# Shaping a helical minibinder against an archaeal DUF2250 protein

A site built from helices and loops, with charged side chains beside exposed backbone, poses a difficult chemical problem. Water already satisfies its polar groups, so a binder must replace the hydrogen bonds it displaces while also fitting against the nonpolar surface between them. The target here, a DUF2250 domain-containing protein from Archaea, presented such a site.

Target sequence: MILKDVERRILFRIIRHGRICESGRHISLEDLLKGMRSHQIGEYKDAVEDLCQKGYLGKMKKQDRMDYCIYKDMMEEVIPILQEDEKYARFFAVKIL

Starting minibinder, 83 residues: MSKEGLEKVIEAQKAIIAEVEEIVAKKKGPEKGKALYDKHEGLGQKALDSIEDPELKKAFLKEQAELNREMRALGPQIEKLKQ

The two are predicted to dock like this:
């Protein structure tokens, strides 16, 4: 499994928020991209849709928006990748105890 | 279940994926998608429930994650053909 930097950031944020499809928990695109700079938003939106198309993420239609989640099997495959990434590793090394 | 039995399950799941890929490529018979998805999922779950060896189970779950991702990626393409 090879993940781009944009994809790793998106996947990290969904995992950190605990939005697992099988548990019925979702996150809005607005909340998922909160705090990202305006010039990057388009790239991140495209990456979210690409991850959905590739089967990493699920989406659920709300009234006027799409909410997103990660499948449990994808989360379990992604976590080791994030643990090896210096940008994200510290958030996993402390979490478990 | 034995390692050889699990390999047969994986090959059966790959054959189901190939059937779904052919539906997409030929744009014919998208109504068969649900039955194929359910069969793929059932094969994986039944096999998973039968594994006692933790290392074999771990390897199988890794294979299942990739096969499940491939099937999920085909879903939107099947749904588009129904429209």
């Amino acid at each position: 499994m090879i993940l781009k930097d944009v994809e790793r950031r998106i996947l990290f944020r969904i995992i950190r928020h605990g939005r697992i499809c099988e548990s019925g928990r979702h996150i809005s695109l607005e909340d998922l991209l909160k705090g990202m700079r305006s010039h990057q938003i388009g790239e991140y939106k495209d990456a979210v849709e690409d991850l959905c198309q590739k089967g990493y993420l699920g989406k659920m239609k709300k009234q006027d928006r799409m909410d997103y989640c990660i499948y449990k099997d994808m989360m379990e495959e992604v976590i080791p990748i994030l643990q090896e990434d210096e940008k994200y590793a510290r958030f996993f090394a402390v979490k478990i105890l | 279940m034995s390692k050889e039995g699990l390999e047969k399950v994986i090959e059966a799941q790959k054959a189901i994926i190939a059937e779904v890929e052919e539906i997409v490529a030929k744009k014919k018979g998208p109504e068969k998608g649900k039955a194929l998805y359910d069969k793929h999922e059932g094969l994986g779950q039944k096999a998973l429930d039968s594994i006692e060896d933790p290392e074999l189970k771990k390897a199988f779950l890794k294979e299942q994650a990739e096969l499940n991702r491939e099937m999920r990626a085909l879903g939107p393409q099947i749904e588009k053909l129904k429209q």

All structures and effects on binding were computed by a predictive model, and none was measured.

The starting binder met the target through its third helix. Binder A65 lay against target D73 and E77, and binder N68 formed a hydrogen bond with D73. Binder R69 and R72 reached the target backbone at K54 and G55, while binder A73 rested on K54. Each design below was made from the incumbent, meaning the best design up to that point, and compared with it. Substitutions always refer to the binder.

## 1. R69K

In terms of binding the target, R69K was predicted to make the binder far inferior to the incumbent. Binder R69 had hydrogen-bonded to the backbone of target K54 and lain against K54, G55, Y56 and M74. With lysine, the binder could not be placed reliably. Since the positive charge was preserved, the position probably depended on the reach of arginine or on its flat guanidinium group, which can donate hydrogen bonds while lying against a surface.

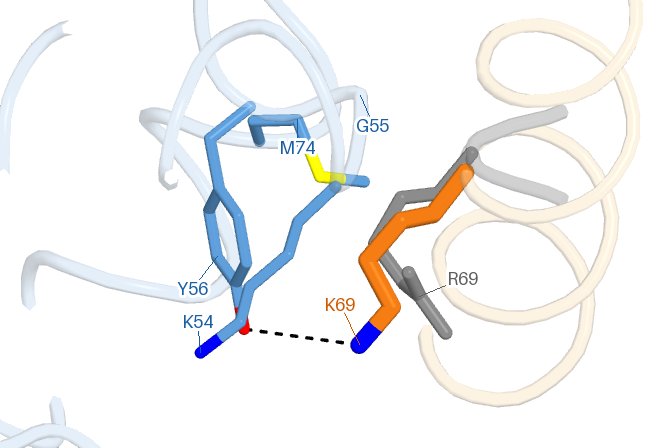
R69K beside target K54, G55, Y56 and M74, with the old side chain in gray, the new one in orange and target residues in blue. Each close-up shows one of several predicted models, with close polar atoms joined by dashes; the text goes by what most predictions agree on, which may be fewer bonds.

## 2. K80A

The K80A variant was modelled to be about as good a binder as the incumbent. Position 80 lay near the end of helix 3, where neither lysine nor alanine kept a persistent contact with the target. Removing the charge apparently cost little and gained little, and the starting design remained the incumbent.

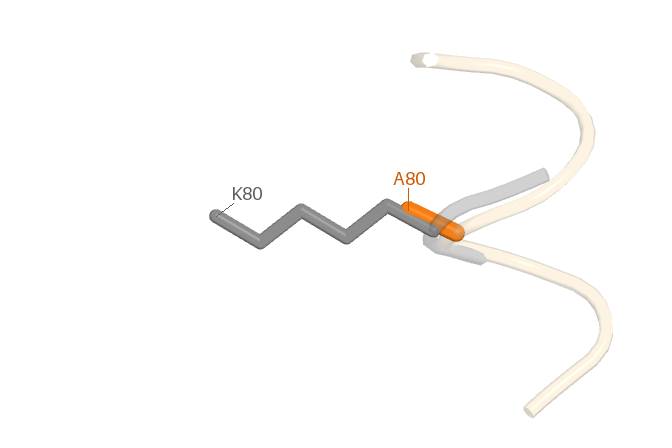
K80A, with no target residue near enough to be drawn.

## 3. R72I

R72I was expected to impair binding severely. Binder R72 had combined a hydrogen bond to the backbone of target G55, contact with Y71 and a salt bridge to D73. Isoleucine is short, branched and nonpolar, so it could supply neither polar interaction. That loss plausibly explained why no convincing arrangement of the complex emerged, and arginine stayed.

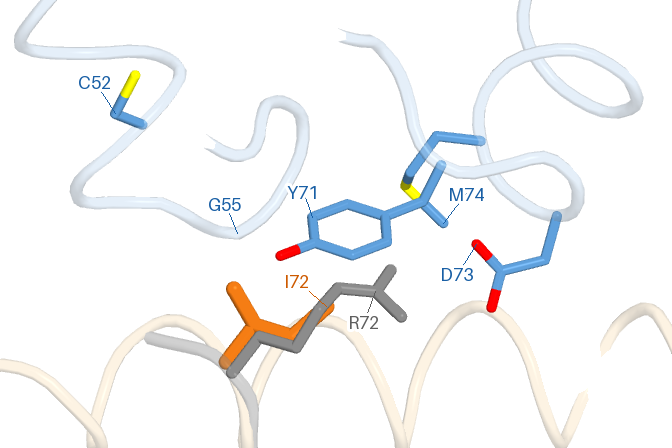
R72I laid onto the earlier design's pose, near target G55, Y71 and D73.

## 4. R72A

For binding the target, R72A was computed to leave the binder far inferior to the incumbent, with its position on the target uncertain. Alanine suits a helix and is too small to crowd its neighbors, so awkward bulk was an unlikely cause. Together with design 3, this suggested that the interactions of arginine with target G55, Y71 and D73 were themselves needed.

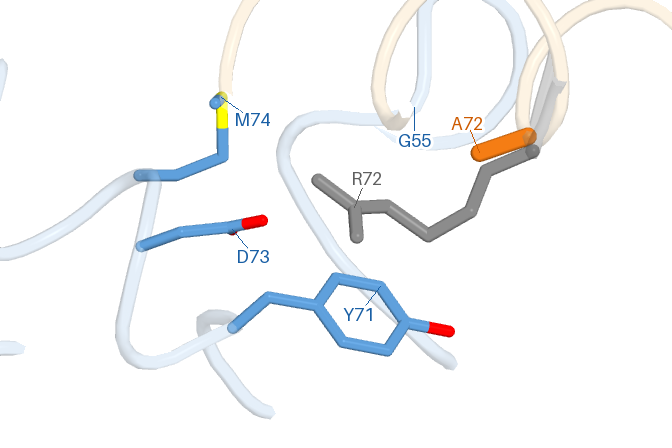
R72A superimposed on the earlier design's pose, with target G55, Y71, D73 and M74.

## 5. Q45R+P76R

The Q45R+P76R variant was predicted to be a much worse binder than the incumbent. Neither binder Q45, in helix 2, nor P76, in helix 3, had engaged the target consistently, and the variant had no dependable docking geometry. The contacts therefore did not explain the result. Added bulk or positive charge might have interfered, but neither substitution could be blamed alone, and both were dropped.

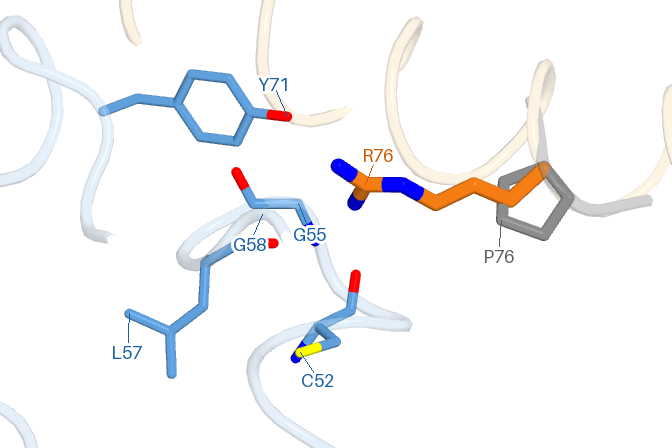
P76R laid onto the earlier design's pose, near target C52, G55, L57, G58 and Y71.

## 6. A65Q

A65Q greatly impaired predicted binding. The methyl group of binder A65 had sat against target D73 and E77, whereas the glutamine variant could not be positioned with confidence. Although glutamine can hydrogen-bond to acidic residues, it needs room to do so. The helix probably approached the target too closely here for the longer side chain, and alanine was retained.

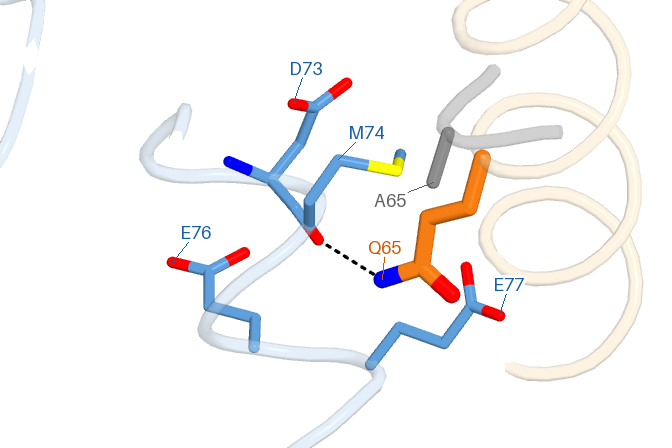
A65Q beside target D73, M74, E76 and E77.

## 7. K62M+A65P

In terms of modelled binding, K62M+A65P made the binder inferior to the incumbent. Binder K62, in helix 3, had only grazed target E77, while A65 had fitted against D73 and E77. The new contacts were too uncertain to interpret. Methionine removed a charge near an acidic residue, and proline, which lacks a backbone amide hydrogen, may have distorted the helix. Their effects could not be separated, and neither was kept.

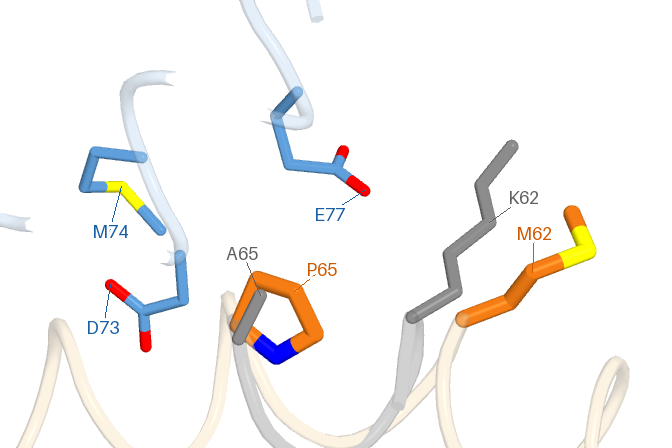
K62M+A65P with target D73, M74 and E77.

## 8. N68Q+R72V

The N68Q+R72V variant was computed to be a far worse binder than the incumbent, and it had no well-defined place on the target. Both original residues had engaged target D73, N68 through a hydrogen bond and R72 through a salt bridge. Glutamine lengthened the first side chain, while valine removed the charge and reach of the second. Given designs 3 and 4, losing R72 could have accounted for the decline, so the effect of N68Q remained unknown.

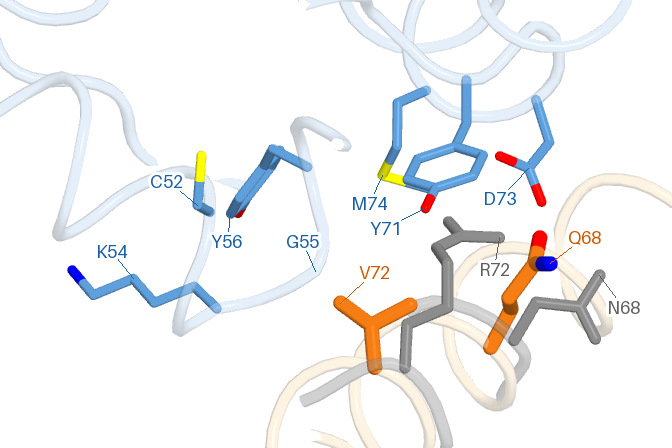
N68Q+R72V laid onto the earlier design's pose, with target residues including G55, Y71 and D73.

## 9. K62H

K62H was predicted to improve binding. Where lysine had only brushed target E77, histidine formed a hydrogen bond with it and settled against it. A compact imidazole ring has less freedom to lose than a lysine chain, and it offers both a hydrogen-bond donor and a flat surface. That fit seemed to matter more than a full positive charge near the glutamate. The K62H variant became the incumbent.

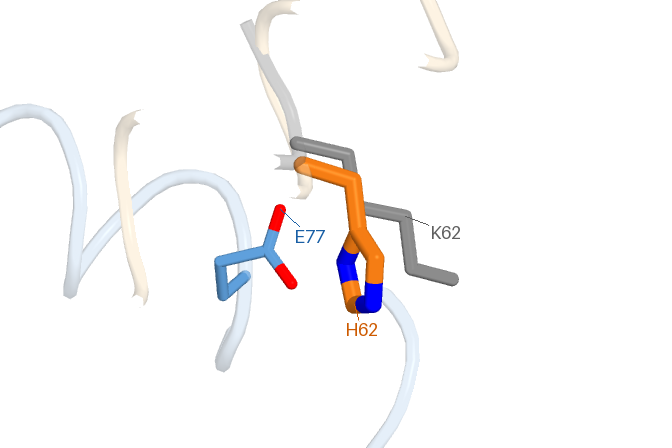
K62H beside target E77.

## 10. R72E+A73L

For binding the target, R72E+A73L was expected to make the binder far inferior to the new incumbent. No trustworthy complex was obtained. Glutamate put a negative charge where binder R72 had paired with target D73, presumably turning attraction into repulsion. Leucine added bulk where binder A73 had rested on target K54, but its own effect was hidden by the accompanying loss of arginine. Both substitutions were discarded.

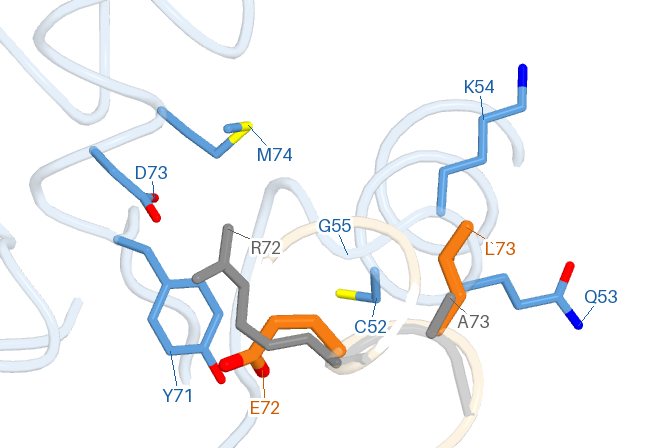
R72E+A73L superimposed on the earlier design's pose, with target residues including K54, G55, Y71 and D73.

## 11. R69K

The R69K variant, this time carrying H62, was modelled to be a much worse binder than the incumbent. As in design 1, the contacts of arginine with target K54, G55, Y56 and M74 gave way to an uncertain placement. The added hydrogen bond to target E77 apparently could not compensate, and R69 stayed.

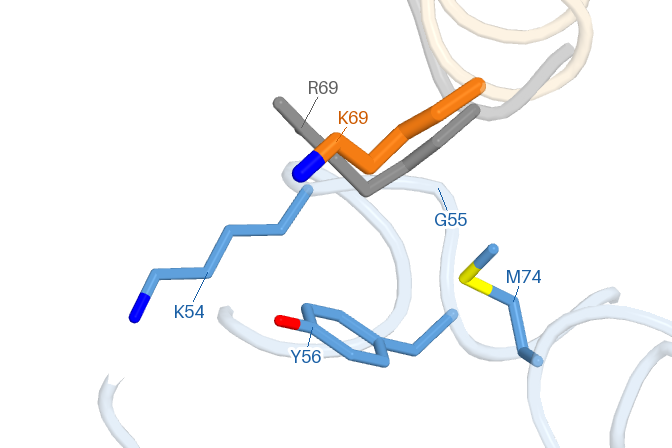
R69K with target K54, G55, Y56 and M74.

## 12. P76N

P76N improved computed binding. Binder P76 had made no lasting contact, but asparagine formed a hydrogen bond to the backbone of target C52, extending the interface along helix 3. Its short amide is well suited to pairing with exposed backbone. Removing proline may also have let the helix adopt a more favorable shape. P76N was carried forward alongside K62H.

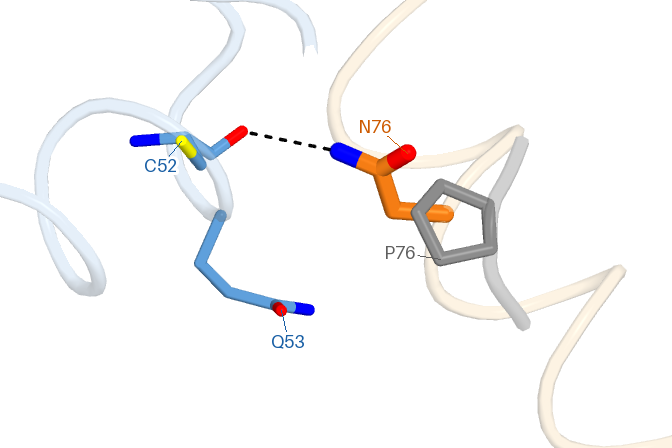
P76N beside target C52 and Q53.

## 13. A65F

In terms of predicted binding, A65F made the binder far inferior to the incumbent. A large aromatic ring replaced the methyl group next to target D73 and E77, and the binding geometry became unreliable. Polar glutamine and nonpolar phenylalanine had now both fared badly here, which pointed to size as their shared problem. Alanine was kept.

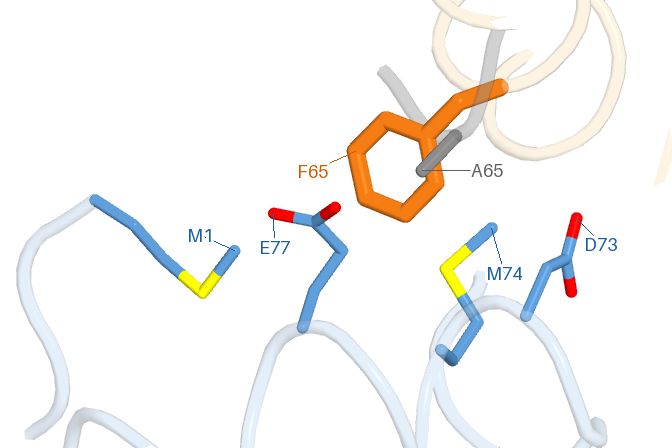
A65F with target M1, D73, M74 and E77.

## 14. H62R

The H62R variant was expected to be a worse binder than the incumbent. Arginine made only glancing contact with target E77, losing the hydrogen bond and close fit of histidine. It thus resembled the original lysine, supporting the inference that a compact ring suited this position better than a long, flexible cation. H62 remained.

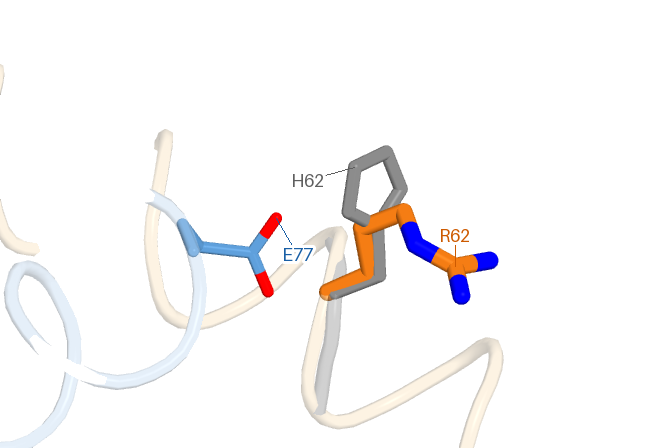
H62R beside target E77.

## 15. V20A+N76V

V20A+N76V was modelled to improve binding. At binder position 76, valine gave up the hydrogen bond to the backbone of target C52 and leaned against target Q53 instead. Position 20, in helix 1, had no sustained target contact before or after. The new nonpolar contact was the more direct explanation, although V20A could have acted through the binder's fold and neither substitution was tested alone. The hydrogen bond to C52 was evidently dispensable, and both substitutions entered the incumbent.

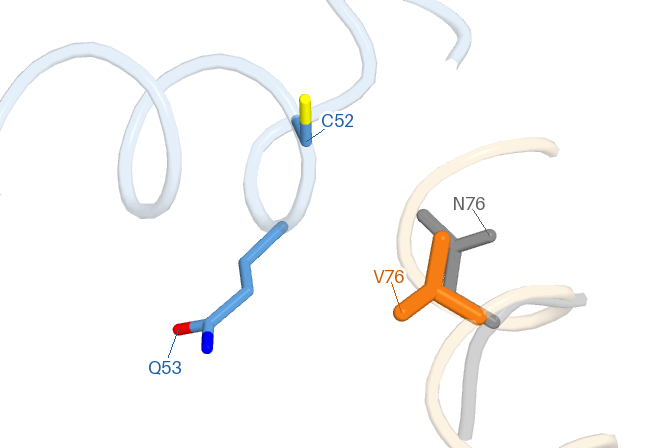
N76V beside target C52 and Q53.

## 16. E19K

For binding the target, E19K was predicted to leave the binder about on par with the incumbent. Neither glutamate nor lysine at this helix 1 position held a contact with the target, which probably explained why even a charge reversal mattered so little. It was not carried forward.

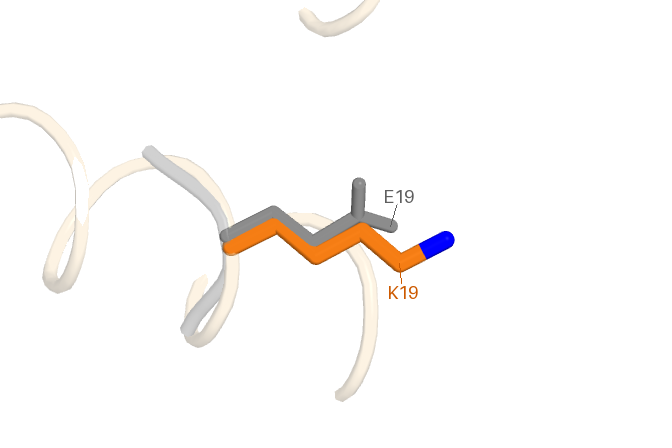
E19K, with no target residue close enough to be shown.

## The final design and what the target wants

The best design overall was design 15, which differed from the start by V20A+K62H+P76V. It was predicted to bind far better than the starting binder, and its interface was modelled with confidence.

Final sequence: MSKEGLEKVIEAQKAIIAEAEEIVAKKKGPEKGKALYDKHEGLGQKALDSIEDPELKKAFLHEQAELNREMRALGVQIEKLKQ

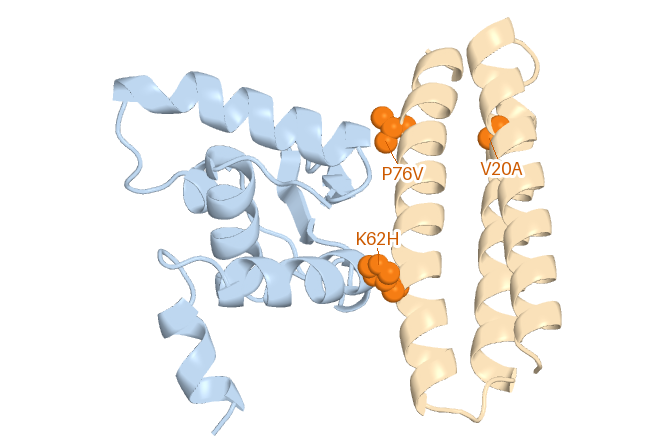
The whole final complex, with the target in pale blue, the binder in pale orange and the side chains that differ from the start as orange spheres.

The predictions favored an interface carried by helix 3 and anchored by arginines at binder positions 69 and 72. R69 hydrogen-bonded to the backbone of target K54 and lay against G55, Y56 and M74. R72 joined the backbone of target G55, rested on Y71 and paired with D73. Lysine was no replacement at 69, and every design that removed R72 fared much worse.

Around these anchors, the predictions favored compact side chains: histidine at 62 to engage target E77, and alanine at 65, where space appeared limited. Binder N68 and A73 kept their contacts with target D73 and K54, respectively, though neither was varied alone. At 76, asparagine was preferred to proline, and valine against target Q53 did better still in the company of V20A.

The predictions argued against replacing either arginine, putting long cationic side chains at 62, or adding bulk at 65. Proline at 65 and arginine at 76 also warranted caution, although each was seen only together with another substitution.